Edits to a minibinder against a SUKH-4 immunity protein

The target was the SUKH-4 immunity protein of a Stenotrophomonas toxin-antitoxin system.

Target sequence: MTETAFSRVYGSGSLEVSAQVLRDFGLEPSTSELMLRLGLPSRLSGDVPIVQFEVPHVVEIDGTGLLAIAREPWGEDLLLCLSASGEVLAAGDGGRQIVNGRLSSFLGFLEAYEAFQAQAKVEDSGPVVYSQAEMQARLEAFKRGEIPKRSAKPRFDRSEAIKAMVSEWRSLDAAALTEGSWWSIVLEQIQDGLI

Starting binder sequence: SEEEIFKKARKIISKLDSKIFRKYVRGEIDERARRYRKALRVLKYLLIRSAKDPEERELLFRLMEDEEFQRFVREVEEED

All structures and outcomes here were computed rather than measured, and real binding may differ.

The first mutant carried I29F, in a binder loop where Ile29 rested against the target's Glu179. The edit yielded a binder predicted to grip the target about as firmly as its parent, the best design so far. Phe29 kept that contact and reached the target's Gly180, but the extra surface apparently added little, and the edit was dropped.

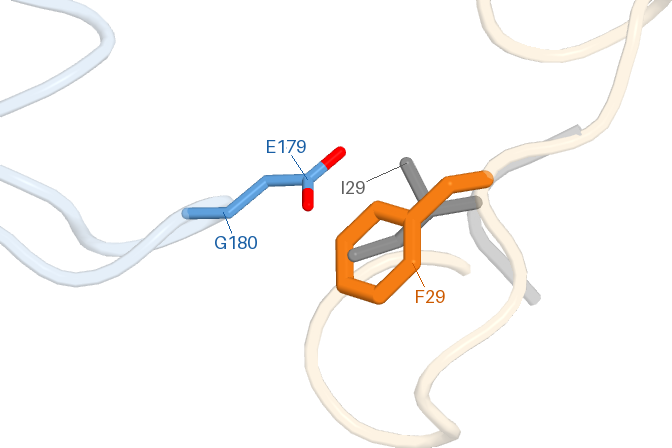
I29F beside target Glu179 and Gly180, with the old side chain gray, the new one orange and target residues blue. Only one of the repeated predictions is pictured each time, with dashes for its possible hydrogen bonds; some don't hold up in repeat predictions, and the text doesn't count them.

R37Y replaced a helix 2 arginine that hydrogen-bonded to the target's Ser184 backbone, touched Ile185 and formed a salt bridge with Glu188. With the edit in place, the binder was expected to bind much as before. Tyr37 lay against Glu188, and binder Lys44 gained a hydrogen bond to target Gln189, which may have offset the lost polar contacts. The parent was retained.

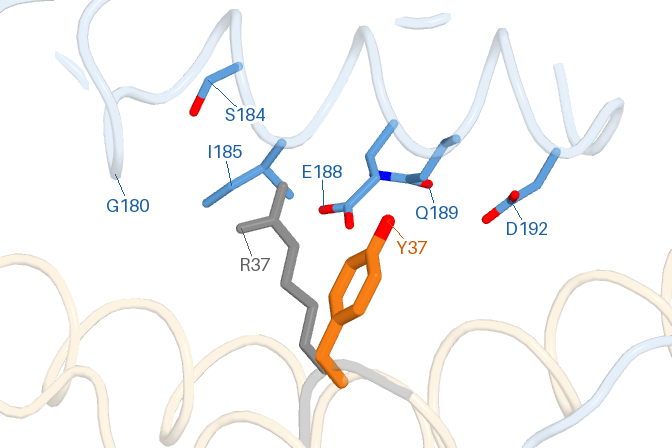
R37Y with target Ser184, Ile185 and Glu188.

S14D and D17R came together in helix 1, where Ser14 had no lasting contact and Asp17 sat near the like charge of target Glu72. This form was predicted to perform better than the parent. Arg17 made a salt bridge with Glu72 and touched target Gly75 and Leu78, while Asp14 hydrogen-bonded to the Gly75 backbone. Turning repulsion into attraction was a plausible reason, although neither edit was tested alone. Both were carried forward.

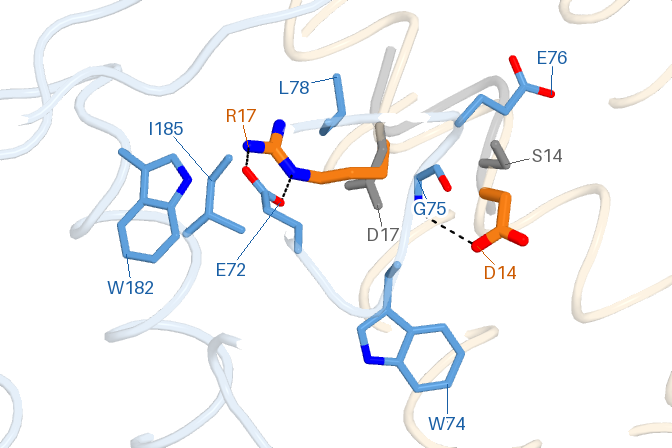
S14D and D17R with target Glu72, Gly75, Glu76 and Leu78.

R22K altered a helix 1 arginine that only grazed the target's Asp93 and Gly94. The computed verdict was essentially unaffected binding. Lys22 formed a salt bridge with Asp93, but such a pair may do little more than repay the cost of shedding water. The edit was not kept.

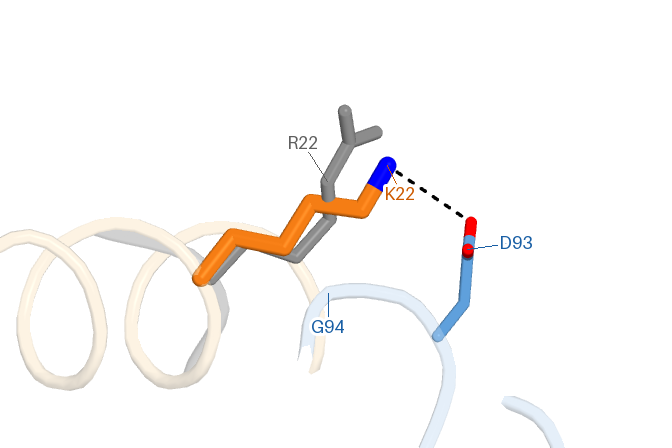
R22K with target Asp93 and Gly94.

R37K and I48M both fell in helix 2. Arg37 had engaged the target's Ser184, Ile185 and Glu188, and the binder's Ile48 had met target Val48 and Leu194. The pair produced a binder modelled to grip far less firmly than the parent, and was discarded. Lys37 retained only the Glu188 salt bridge, and Met48 shifted to target Trp74. Since position 37 had tolerated tyrosine, lost hydrophobic packing at position 48 may have contributed, but the effects could not be separated.

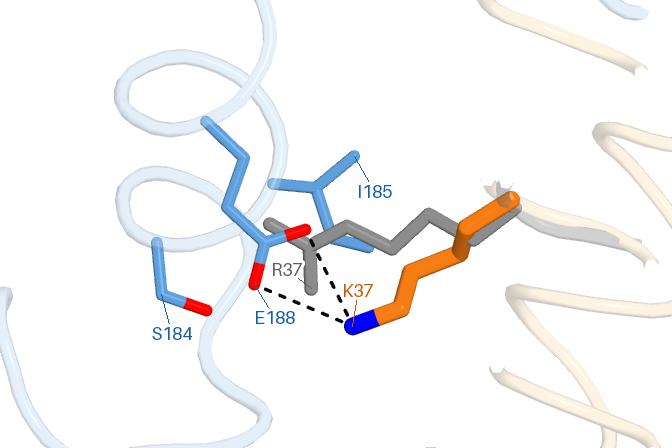
R37K with target Ser184, Ile185 and Glu188.

The next mutant combined Y24K in helix 1 with R41I in helix 2. Tyr24 had covered the target's Gln97, Gly180 and Ile185, while Arg41 had touched target Ile147 and paired with Glu188 and Asp192. Once these edits were made, the binder was predicted to bind far more loosely. Lys24 turned to target Glu76, and Ile41 met target Trp74, Gln189 and Leu194. These contacts probably could not replace the aromatic packing and the charge facing the acidic patch. The parent stood.

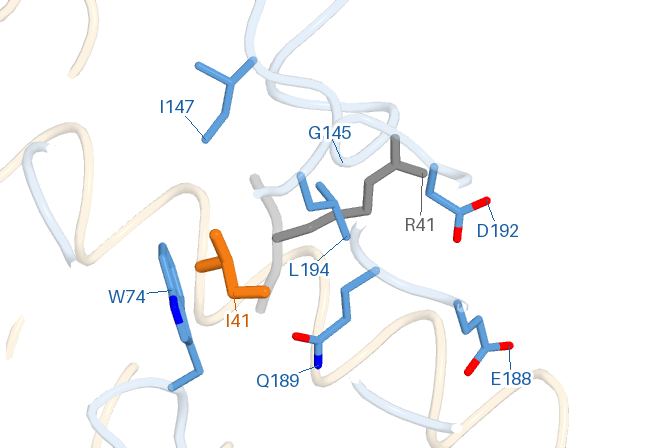
R41I with target Trp74, Glu188, Gln189, Asp192 and Leu194.

V25A shortened a helix 1 residue lying on target Gly95 and Arg96, and E55F replaced a helix 3 glutamate beside target Val129, Tyr130 and Met135. The double mutant performed worse than the parent in the prediction and was set aside. Ala25 reached only Gly95, while Phe55 had the same neighbours as the glutamate. Packing may thus have been lost at one site with no useful gain at the other.

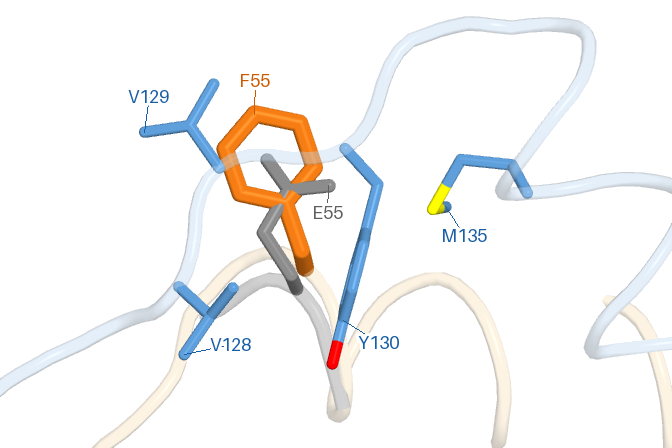
E55F with target Val129, Tyr130 and Met135.

K15E and F21L changed helix 1, where Lys15 brushed target Glu76 and Phe21 nestled against target Leu78, Ala90, Ala91, Gly92 and Gly95. The net result was poorer predicted binding. Glu15 found no stable partner, and Leu21 slid toward the target stretch from Gly94 to Gln97. Leaving the nonpolar patch seemed the likelier cause, though the charge reversal could have shared in the loss. Neither edit was kept.

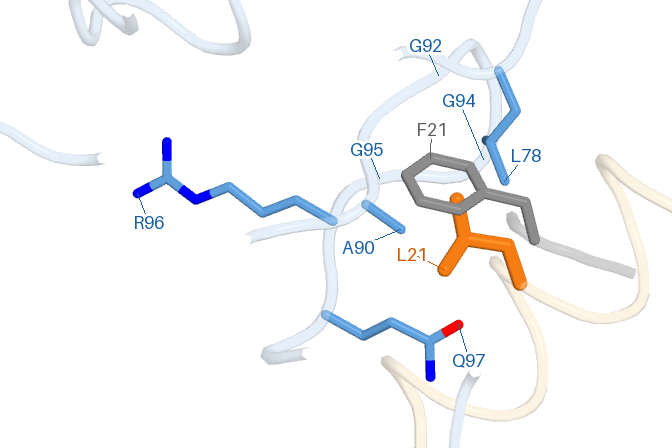
F21L with target Leu78, Ala90, Gly95 and Arg96.

L47Y replaced a helix 2 leucine that leaned on the target's Trp74. It gave a binder expected to grip more firmly than the parent. Tyr47 stayed on Trp74, the binder's Ile48 now reached the same residue, and binder Tyr45 met target Leu194. An aromatic ring probably complemented the broad tryptophan surface better and helped its neighbours settle. This mutant became the parent.

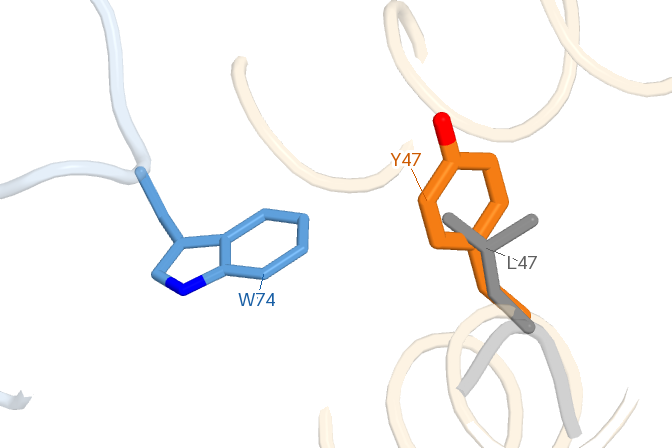
L47Y with target Trp74.

F21Y added a hydroxyl to the ring lying on the target's Leu78 and Ala90 patch, while R49Q removed a helix 2 charge that pressed against target Arg150. With both in place, the binder was computed to bind much more loosely, and the parent remained. Tyr21 hydrogen-bonded to the target backbone at Ala90, Gly92, Gly95 and Arg96, and Gln49 scarcely reached Arg150. Burying the hydroxyl may have cost more than those bonds returned, or Arg49's packing may have been useful despite the like charges.

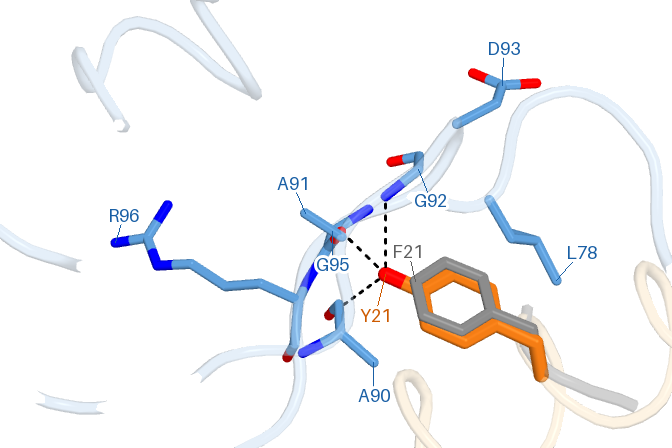
F21Y with target Leu78, Ala90, Gly92, Gly95 and Arg96.

F21N, made alone, put a small amide in place of that same ring, which had spanned target Leu78, Ala90 to Gly92, Gly95 and Arg96. This form was predicted to fare far worse than the parent and was rejected. Asn21 touched only Leu78. The result suggested that the patch needed a large nonpolar face, a reading that also fitted the leucine and tyrosine mutants.

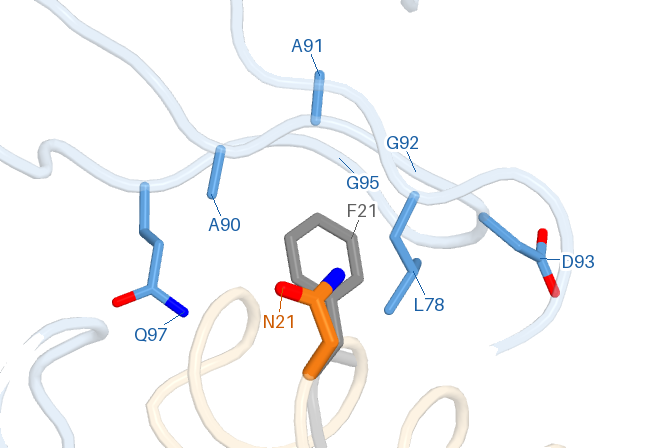
F21N with target Leu78, Ala90, Ala91 and Gly92.

R49E reversed the charge next to target Arg150, and L59V trimmed a helix 3 leucine seated among target Met135, Arg138, Leu139 and Phe142. On balance, modelled binding was poorer. Glu49 hardly touched Arg150 and formed no salt bridge, while Val59 lost Arg138 and Leu139. Reduced packing at either site could have explained the decline, and both edits were dropped.

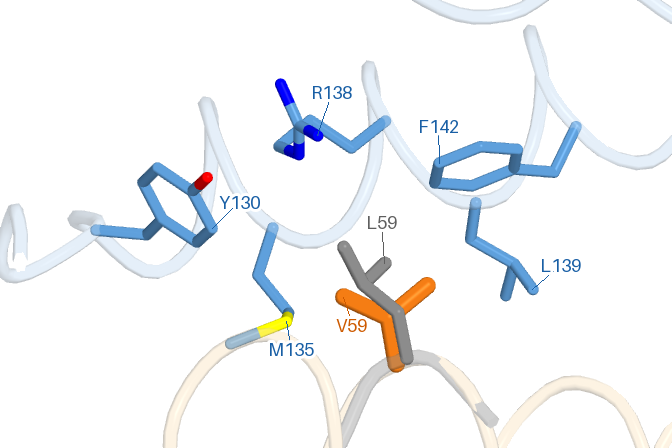
L59V with target Met135, Arg138, Leu139 and Phe142.

L40Y was combined with E55A. Leu40, in helix 2, had made no consistent target contact, and Glu55 had lain against target Val129, Tyr130 and Met135. The edits yielded a binder predicted to hold the target more firmly than the parent. Tyr40 reached target Ile185, while Ala55 kept only Tyr130. The new packing, the removal of a charge from largely nonpolar surroundings, or both may have helped. The two were carried forward.

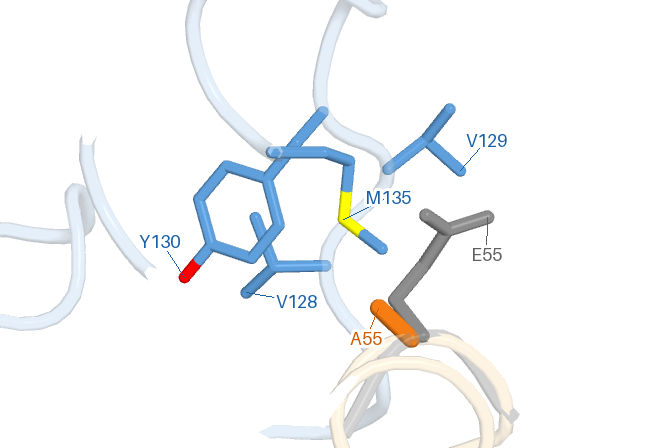
E55A with target Val129, Tyr130 and Met135.

R22K was then made in the new parent, where Arg22 again only skimmed target Asp93 and Gly94. With lysine installed, the binder was expected to bind about as tightly as before. The salt bridge to Asp93 reappeared, again apparently worth little, and the parent was left unchanged.

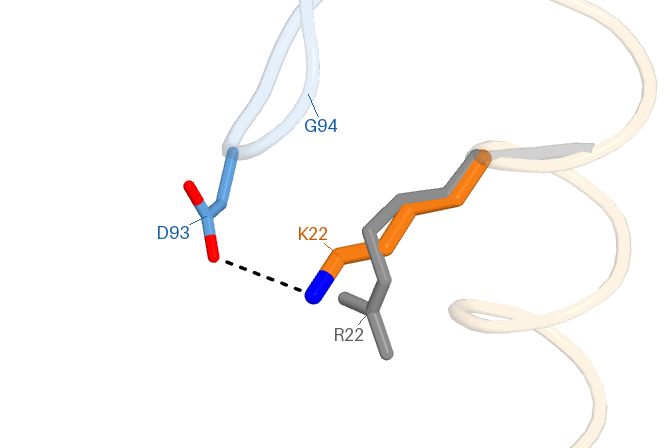
R22K beside target Asp93 and Gly94.

R17K and R37Q replaced two binder arginines. Arg17 had paired with target Glu72 and lain along Trp74, Gly75 and Leu78, and Arg37 had held target Ser184, Ile185 and Glu188. This form was computed to perform far worse than the parent and was not kept. Lys17 preserved the arginine's partners, but Gln37 made only a hydrogen bond to Glu188, and binder Tyr40 came away from Ile185. Loosening around position 37 was a possible cause, though tyrosine had been tolerated there in an earlier parent and a cost from Lys17 could not be excluded.

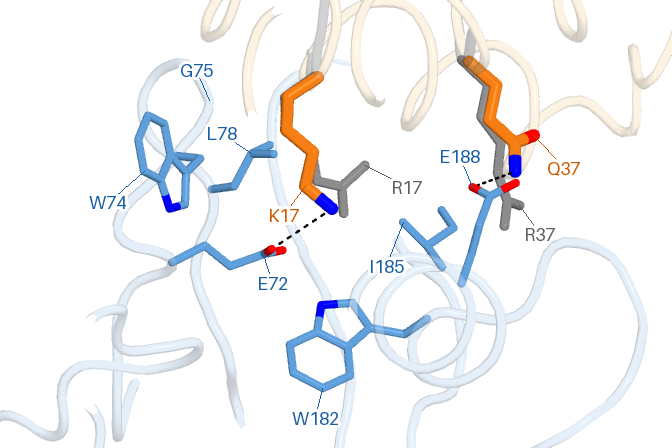
R17K and R37Q with target Glu72, Trp74, Ile185 and Glu188.

The best design overall carried S14D, D17R, L40Y, L47Y and E55A. Its interface was modelled with confidence, and it was predicted to bind far better than the starting binder.

Final binder sequence: SEEEIFKKARKIIDKLRSKIFRKYVRGEIDERARRYRKAYRVLKYLYIRSAKDPAERELLFRLMEDEEFQRFVREVEEED

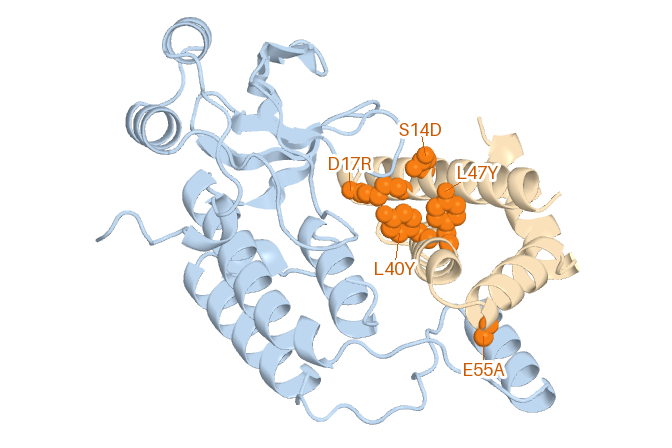
The whole final complex, with the target pale blue, the binder pale orange and side chains that differ from the start as orange spheres.

The predictions favored phenylalanine at binder position 21, on the target's Leu78 and Ala90 patch, and tyrosine at 47, against target Trp74. They also favored two pairs of binder residues, each tested only together: Asp14 with Arg17, facing the target's Gly75 backbone and Glu72, and Tyr40 with Ala55, facing its Ile185 and Tyr130. Less directly, double mutants supported keeping the binder's aromatic Tyr24, its hydrophobic Val25, Ile48 and Leu59, and its positive Arg41 opposite target Glu188 and Asp192.

The clearest change to avoid was a small polar residue at binder position 21. Leucine or tyrosine there, lysine or glutamine at 37, and replacements of Arg49 were also suspect, though each came with another edit. New salt bridges and hydrogen bonds did not guarantee better predicted binding, particularly when existing packing was lost along the way.